# Fitting a minibinder to a YgjP-like metallopeptidase domain

Let's begin with a phenylalanine. It sits in a helix just ahead of a short loop, a large hydrophobic ring at a site that also offers plenty of charged side chains. It belongs to our target, a YgjP-like metallopeptidase domain-containing protein from the Parcubacteria group.

Here is the target sequence: MHLGRRNRKQYLRVRENARALIRARIEHFNAVYGFRVGKVFIKNHKSHWGSCSEKGNLNFNYKLVFLPAEIADYIIVHELCHLAEFNHSSRFWSLVERATPHHKTFRKQLRLIEQKR

And here is the 91-residue minibinder we started from: MTQEEIIERLVAMAADPENYRFRDRALNLANRLAILGDEDSPEQQALLERLVEETDPEAKEELFDELFRRLEERYGDDPDYRAMAELYAGQ

All the structures and outcomes that follow came from prediction, not measurement, and real binding may differ.

That phenylalanine is the target's F66, and in the starting model the binder's M84, L87, Y88 and Q91 gathered around it. Binder helix 1 lay against the target helix carrying N17, A20 and R25, while binder helix 2 stretched from the target's Q10 across to D73. Each mutant was built on the running best and compared with it. Swaps always name binder residues.

## Helix 1, the loop and the start of helix 2

We start with P17F, in the loop after helix 1. This mutant's affinity probably rose far above that of the starting design. Proline had rested on the target's H28, and phenylalanine reached R25 as well. Meanwhile, the binder's R23 picked up hydrogen bonds to the target backbone at V65 and L67. An aromatic ring can lie against both histidine and arginine, which may explain the gain. P17F was carried forward.

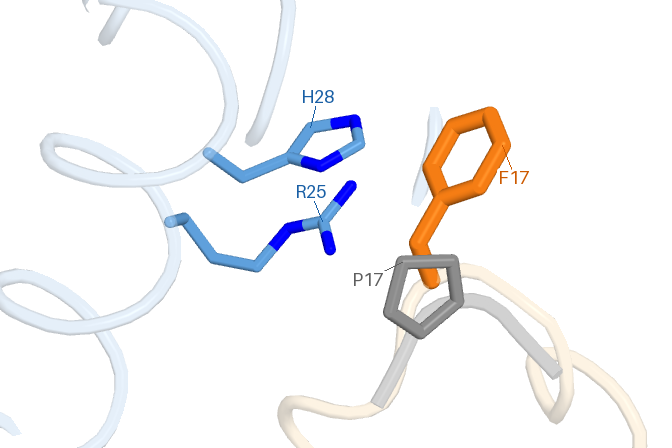
P17F beside target R25 and H28, with the old side chain gray, the new one orange and target residues blue, as in all the close-ups. These views use one predicted model apiece and draw its polar contacts as dashes; the description keeps to bonds found in a majority of the models.

The A15G mutant, altered in helix 1, was predicted to bind the target about as well as the running best. Alanine had hydrogen-bonded to the target's R25 through its backbone, and glycine did the same, so the methyl group seemed to matter little. The running best kept alanine.

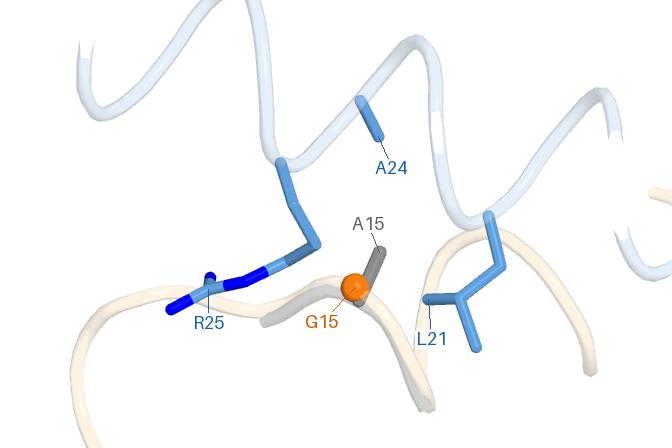
A15G with target L21, A24 and R25.

Modeling suggested that, upon D24N in helix 2, the binder lost affinity. Aspartate had made no lasting contact, whereas asparagine hydrogen-bonded to the target's L67 backbone. But the binder's R23 left the backbone at V65 and L67 for a salt bridge with the target's D73, close to the like-charged R25. Perhaps the aspartate's charge had helped position its neighbors. The swap was dropped.

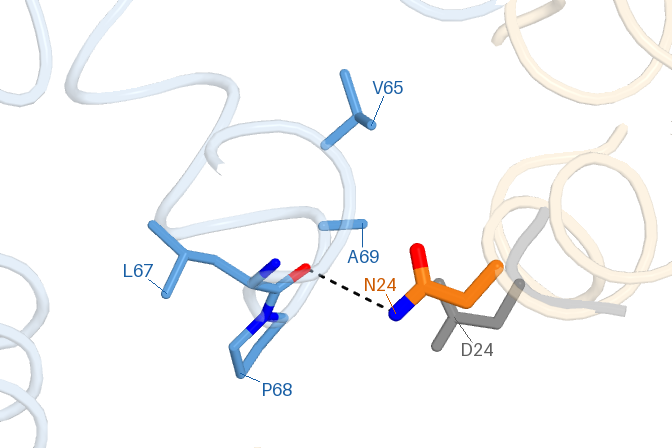
D24N with target V65, L67, P68 and A69.

One position back, R23Q was expected to hinder binding. Glutamine still lay against the target's A69, but it hydrogen-bonded to R25 in place of the V65 and L67 backbone. The binder's V11 also slipped off target A20 and L21. New packing by F17 and M84 apparently did not make up for these losses, and arginine stayed.

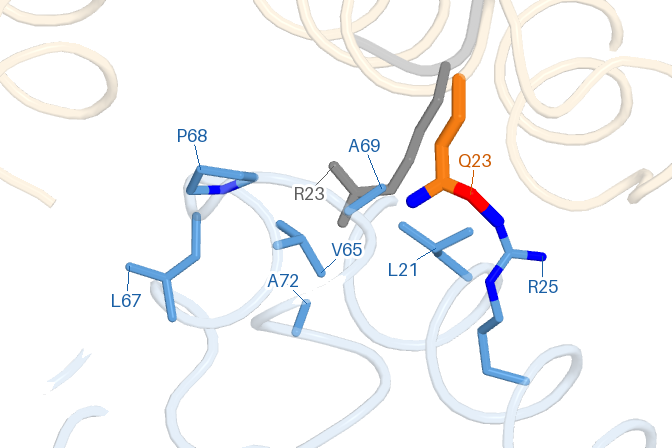
R23Q with target R25, V65, L67 and A69.

With V11P, in helix 1, affinity probably sank far below the running best. Valine had nestled against the target's N17, A20 and L21, and with proline the model could not place the binder reliably. Proline lacks the backbone hydrogen that a helix relies on, so it may have distorted the helix along with the contact. Valine stayed.

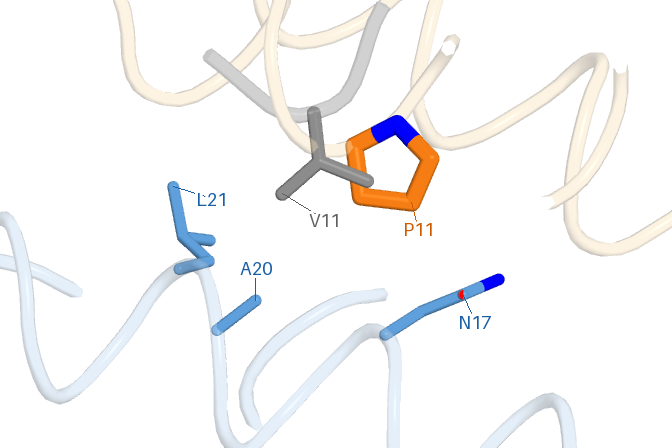
V11P with target N17, A20 and L21.

## Along helix 2 and across to helix 5

The next mutant combined A14V in helix 1 with N31K and A34R in helix 2, and it was predicted to bind far worse. Before the swaps, A14 had grazed the target's L21, N31 had touched V14 and hydrogen-bonded to N17, and A34 had made a backbone hydrogen bond to R13. Afterward, no dependable pose emerged. Crowding, or added positive charge near the target's R13, could be responsible, but we cannot single out a swap. None was kept.

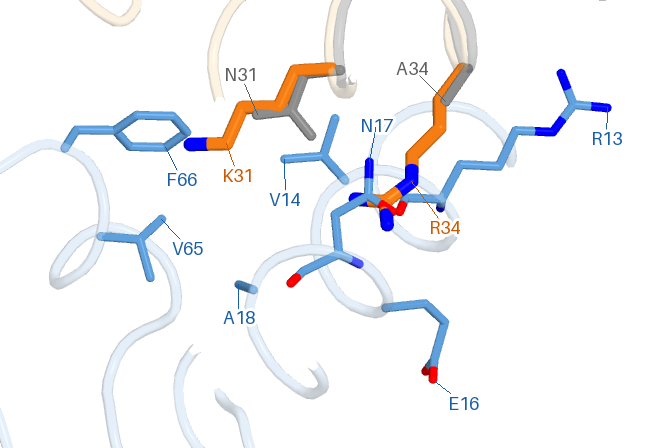
N31K and A34R, laid onto the earlier design's pose, with target R13, V14, N17 and F66.

Upon R23Y, the modeled binder roughly retained its affinity. Tyrosine gave up arginine's hydrogen bond to the target's L67 backbone, but kept the one to V65 and packed against L21 as well as A69. Glutamine had lost that backbone altogether, so reaching it seemed to count for more here than positive charge did. With no clear gain, arginine remained.

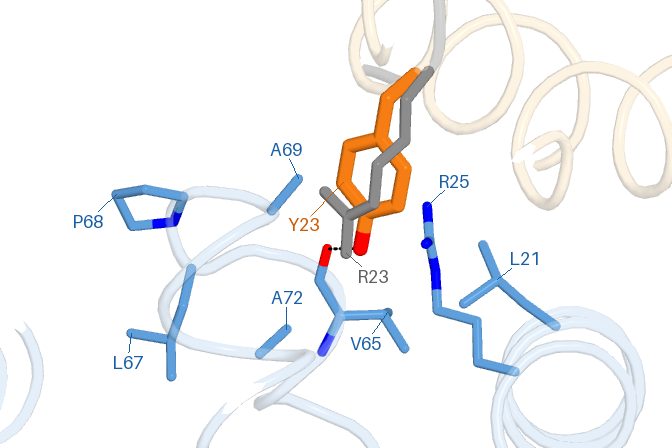
R23Y with target L21, V65, L67 and A69.

Taken together, D24E in helix 2 and D80E and Y88R in helix 5 were predicted to hinder binding. Position 24 made no lasting contact with either acid. Position 80 lost its hydrogen bond and packing with the target's Q10, and position 88 came off F66. The binder's R23 again traded the target backbone for D73. Any of these changes could have contributed, and the set was discarded.

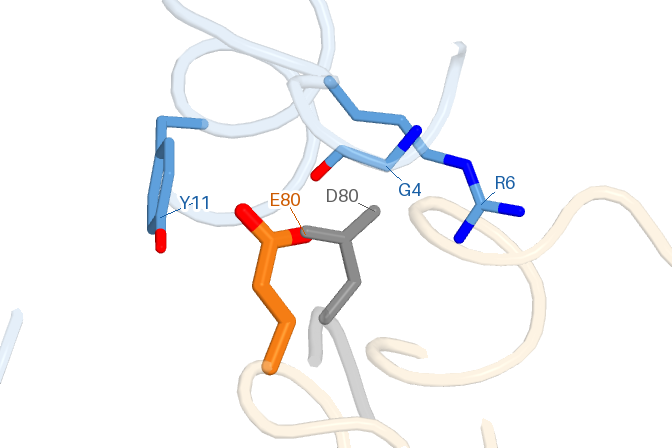
D80E, with the old binder laid onto the new pose, and target G4, R6 and Y11.

The affinity of N31L, a lone swap in helix 2, probably fell far below the running best. Asparagine had packed on the target's V14 while hydrogen-bonding to N17, and the leucine mutant had no convincing placement. Leucine is similar in size but cannot make that bond. Together with the earlier lysine mutant, this suggested a need for a compact polar side chain, and asparagine stayed.

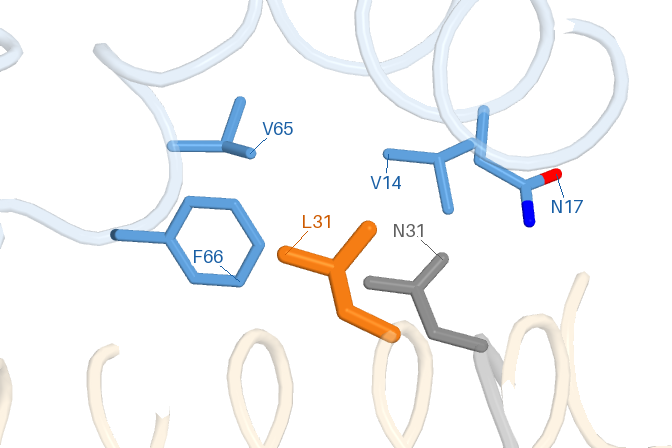
N31L with target V14, N17, V65 and F66.

A turn further along, the A34W mutant was predicted to bind far worse. Alanine had sat close enough to the target's R13 for a backbone hydrogen bond, but with tryptophan the model settled on no trustworthy arrangement. There was probably too little room for a large side chain, which would also fit the earlier mutant containing A34R. Alanine was retained.

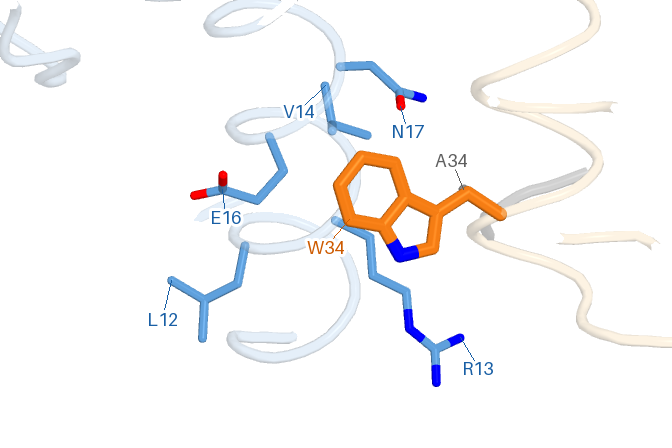
A34W, laid onto the earlier design's pose, with target R13, V14, E16 and N17.

Modeling suggested that, upon R23H in helix 2 with D80E and M84I in helix 5, the binder lost a great deal of affinity. Histidine packed on the target's L21 and A69 but, like glutamine, bonded to R25 instead of the V65 and L67 backbone. Glutamate touched Q10 without aspartate's hydrogen bond, and isoleucine lost methionine's faint contact with V14. The binder's A15 also let go of R25, though A14 took it up. The cost could not be divided among the swaps, and all were dropped.

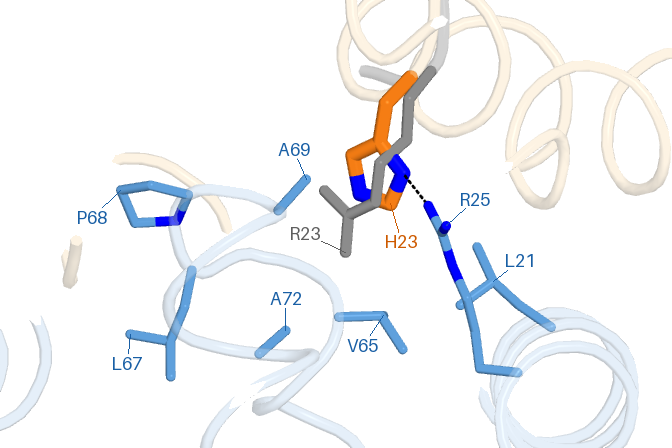
R23H with target L21, R25, V65 and A69.

## Around the target's V65 to E70

Now take L27K in helix 2, Y88Q in helix 5 and Q91R at the binder's tail. Together they were predicted to help binding. Leucine had packed on the target's L21 and V65. Lysine kept the V65 packing and hydrogen-bonded to the backbone at V65 and L67, as suits a long side chain tipped with an amino group. Positions 88 and 91 had both leaned on F66, but now glutamine only brushed it and arginine only brushed the target's M1.

The whole pose shifted. The binder's R23 left the target backbone to pair with D73, its Y20 lost a hydrogen bond to D73, and its D24 gained one to the A69 backbone. This mutant alone could not tell us which swap mattered, and all three were carried forward.

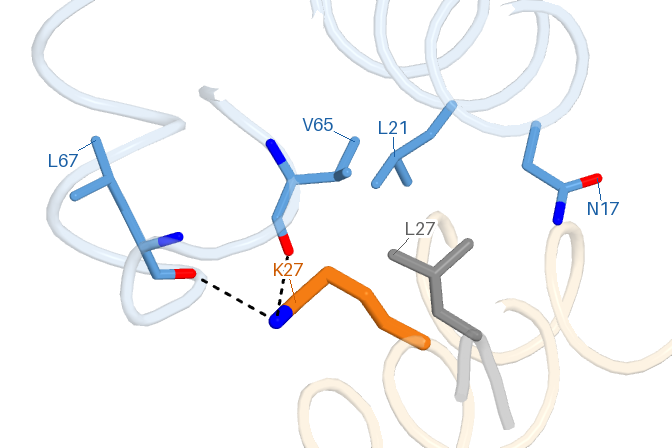
L27K with target N17, L21, V65 and L67.

With F17P, which put the original proline back in the loop, affinity probably sank below the new running best. Both residues packed on the target's H28 in this pose. With proline, though, the binder's V11 lost target A20, and its A15 and I35 lost backbone hydrogen bonds to R25 and Q10. The ring may therefore have helped seat the wider interface. Phenylalanine stayed.

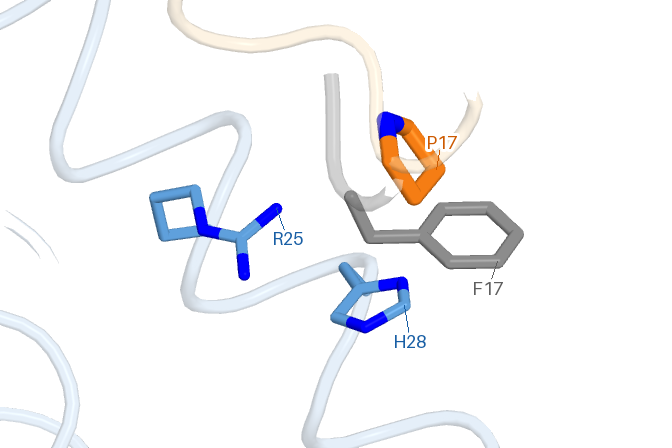
F17P with target R25 and H28.

D24N came up again, now in the shifted pose, and the mutant was predicted to bind worse. Asparagine kept aspartate's packing and hydrogen bond at the target's A69, and even added a bond to E70. Elsewhere some contacts formed, while the binder's V11, R23 and I35 each lost ground. The local contacts did not explain the result, although the acid may have steadied the binder's own nearby R23 and K27. Aspartate was kept.

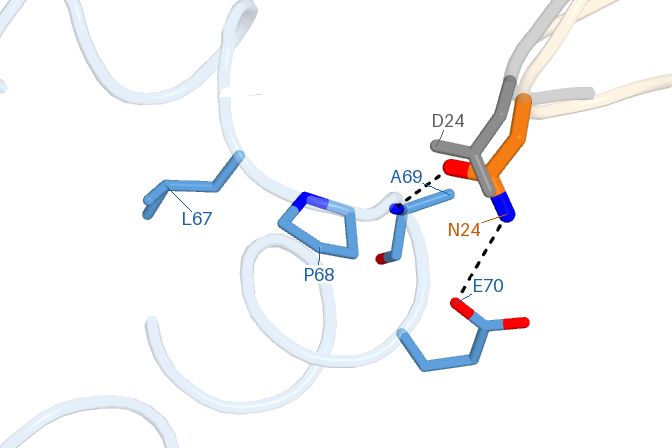
D24N with target L67, P68, A69 and E70.

Upon Q88Y, which restored the tyrosine in helix 5, the modeled binder lost much of its affinity. Tyrosine packed on the target's F66, which glutamine had scarcely reached, while the binder's D80 lost its packing on Q10. Perhaps the ring kept helix 5 from settling into the shifted pose. This reversal isolated one of the three inherited swaps and suggested that glutamine mattered in their company, so it stayed.

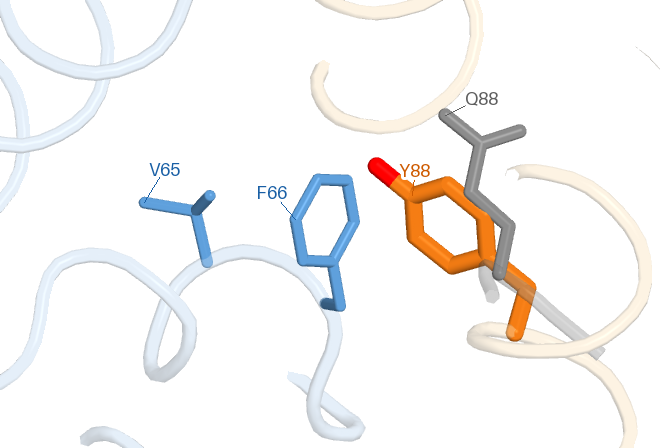
Q88Y with target V65 and F66.

Back in helix 2, K27W was expected to hinder binding severely. Tryptophan packed on the target's L21 and V65 and kept the V65 backbone hydrogen bond, but lost lysine's bond to L67. The binder's D24 also lost its bond to target A69, and D80 its packing on Q10. The bulky ring may have pushed the surrounding contacts out of place. Lysine remained.

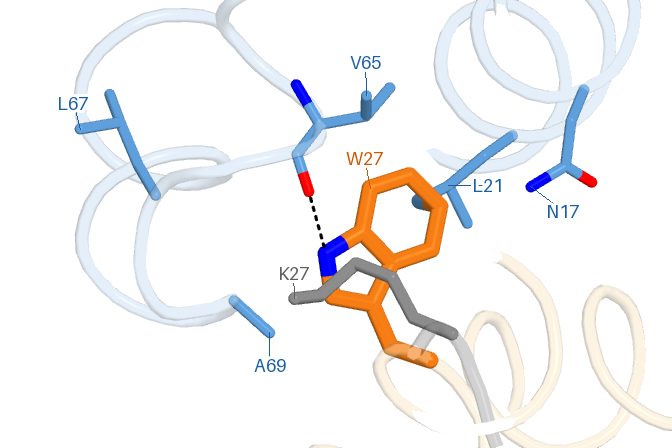
K27W with target L21, V65, L67 and A69.

At the same position, the K27P mutant's affinity probably dropped below the running best. Proline could not reach the target backbone and merely skimmed L21, and the binder's R23 lost its salt bridge with D73. Both replacements pointed to the value of a slender, flexible hydrogen-bond donor, though the contacts did not explain why proline cost less than tryptophan. Again lysine stayed.

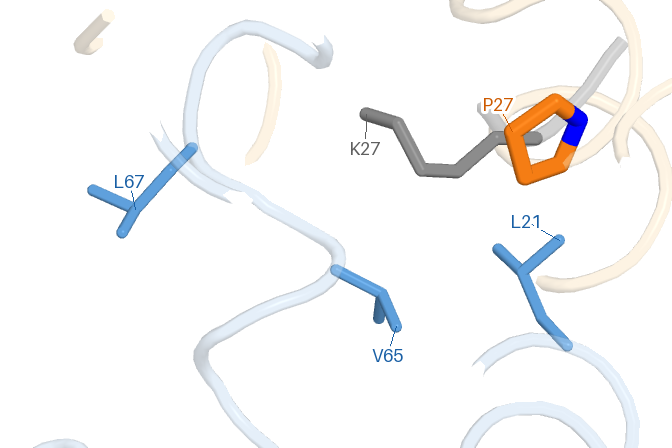
K27P with target L21, V65 and L67.

The Y20R mutant, altered early in helix 2, was predicted to bind the target better. In the shifted pose, tyrosine no longer had a lasting partner. Arginine formed a salt bridge with the target's E70, and nothing else changed among the contacts. A long, positive side chain plausibly suited this acidic edge, where E70 and D73 lie a helical turn apart. Y20R was carried forward.

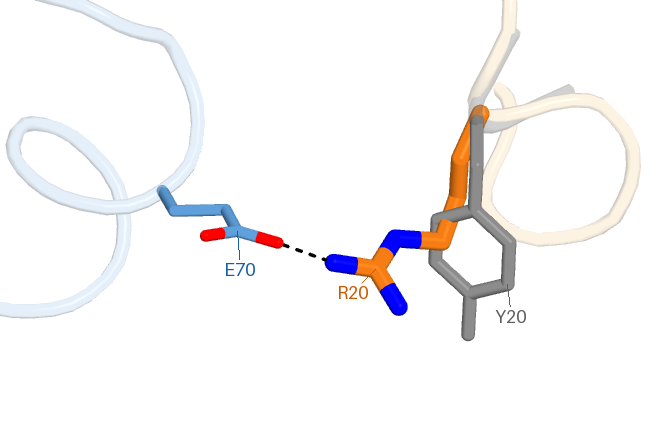
Y20R with target E70.

Modeling suggested that, upon F17I in the loop, R23K in helix 2 and L87G in helix 5, the binder suffered a large loss of affinity. Phenylalanine had rested on the target's H28. Arginine had packed on R25 and A69 and paired with D73, and leucine had covered M1 and F66. The mutant yielded no credible pose. Weakening three separate patches at once may have been too much, but their shares are unknown. None of the swaps was kept.

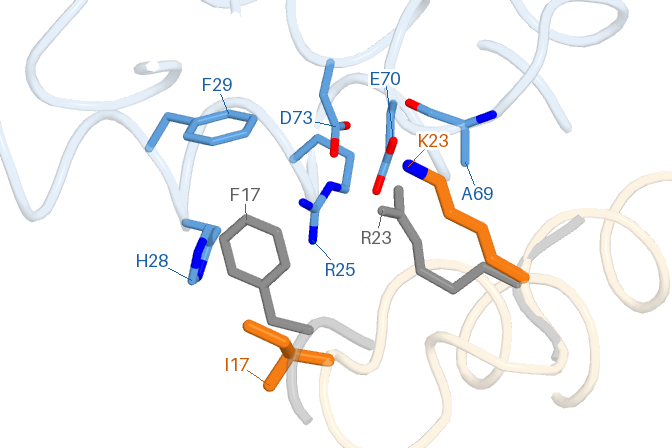
R23K and F17I, laid onto the earlier design's pose, with target R25, H28, A69 and D73.

## The whole interface

The best design overall carried P17F, Y20R, L27K, Y88Q and Q91R. It was predicted to bind far better than the starting design, and its interface was modeled with confidence.

Here is its sequence: MTQEEIIERLVAMAADFENRRFRDRAKNLANRLAILGDEDSPEQQALLERLVEETDPEAKEELFDELFRRLEERYGDDPDYRAMAELQAGR

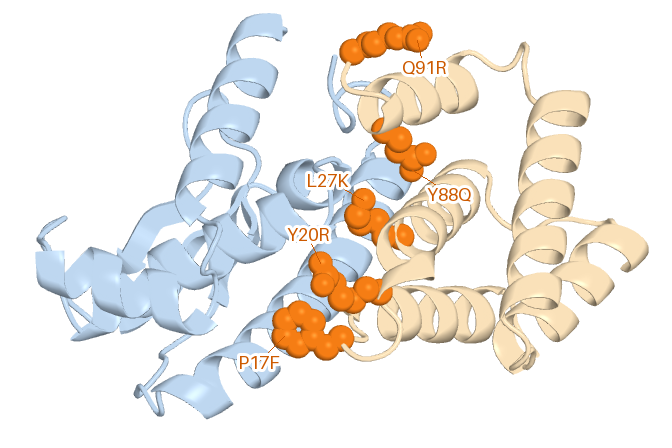
The whole final complex, with the target pale blue, the binder pale orange and the side chains that differ from the start as orange spheres.

So what does this target want from a binder? Along the target helix running from Q10 to H28, the predictions favor an aromatic ring at binder position 17 against H28, and valine at 11 against N17, A20 and L21. They also favor a compact polar residue at 31 to bond with N17, and a small one at 34 beside R13.

Across the target's V65 to D73, they favor lysine at binder position 27 to reach the backbone, aspartate at 24, and arginine at 20 to meet E70. Arginine at 23 paired with D73, although tyrosine served about as well in the earlier pose. As for the target's F66, the preferred design covered it with the binder's M84 and L87, left glutamine at 88, and had D80 bonding to target N7 and Q10.

The predictions argue against proline at 11, 17 or 27, tryptophan at 27 or 34, leucine at 31, asparagine at 24, glutamine at 23 and, in the shifted pose, tyrosine at 88. Above all, they favor judging a swap by the whole interface, because a side chain that gained a contact of its own often cost the binder others.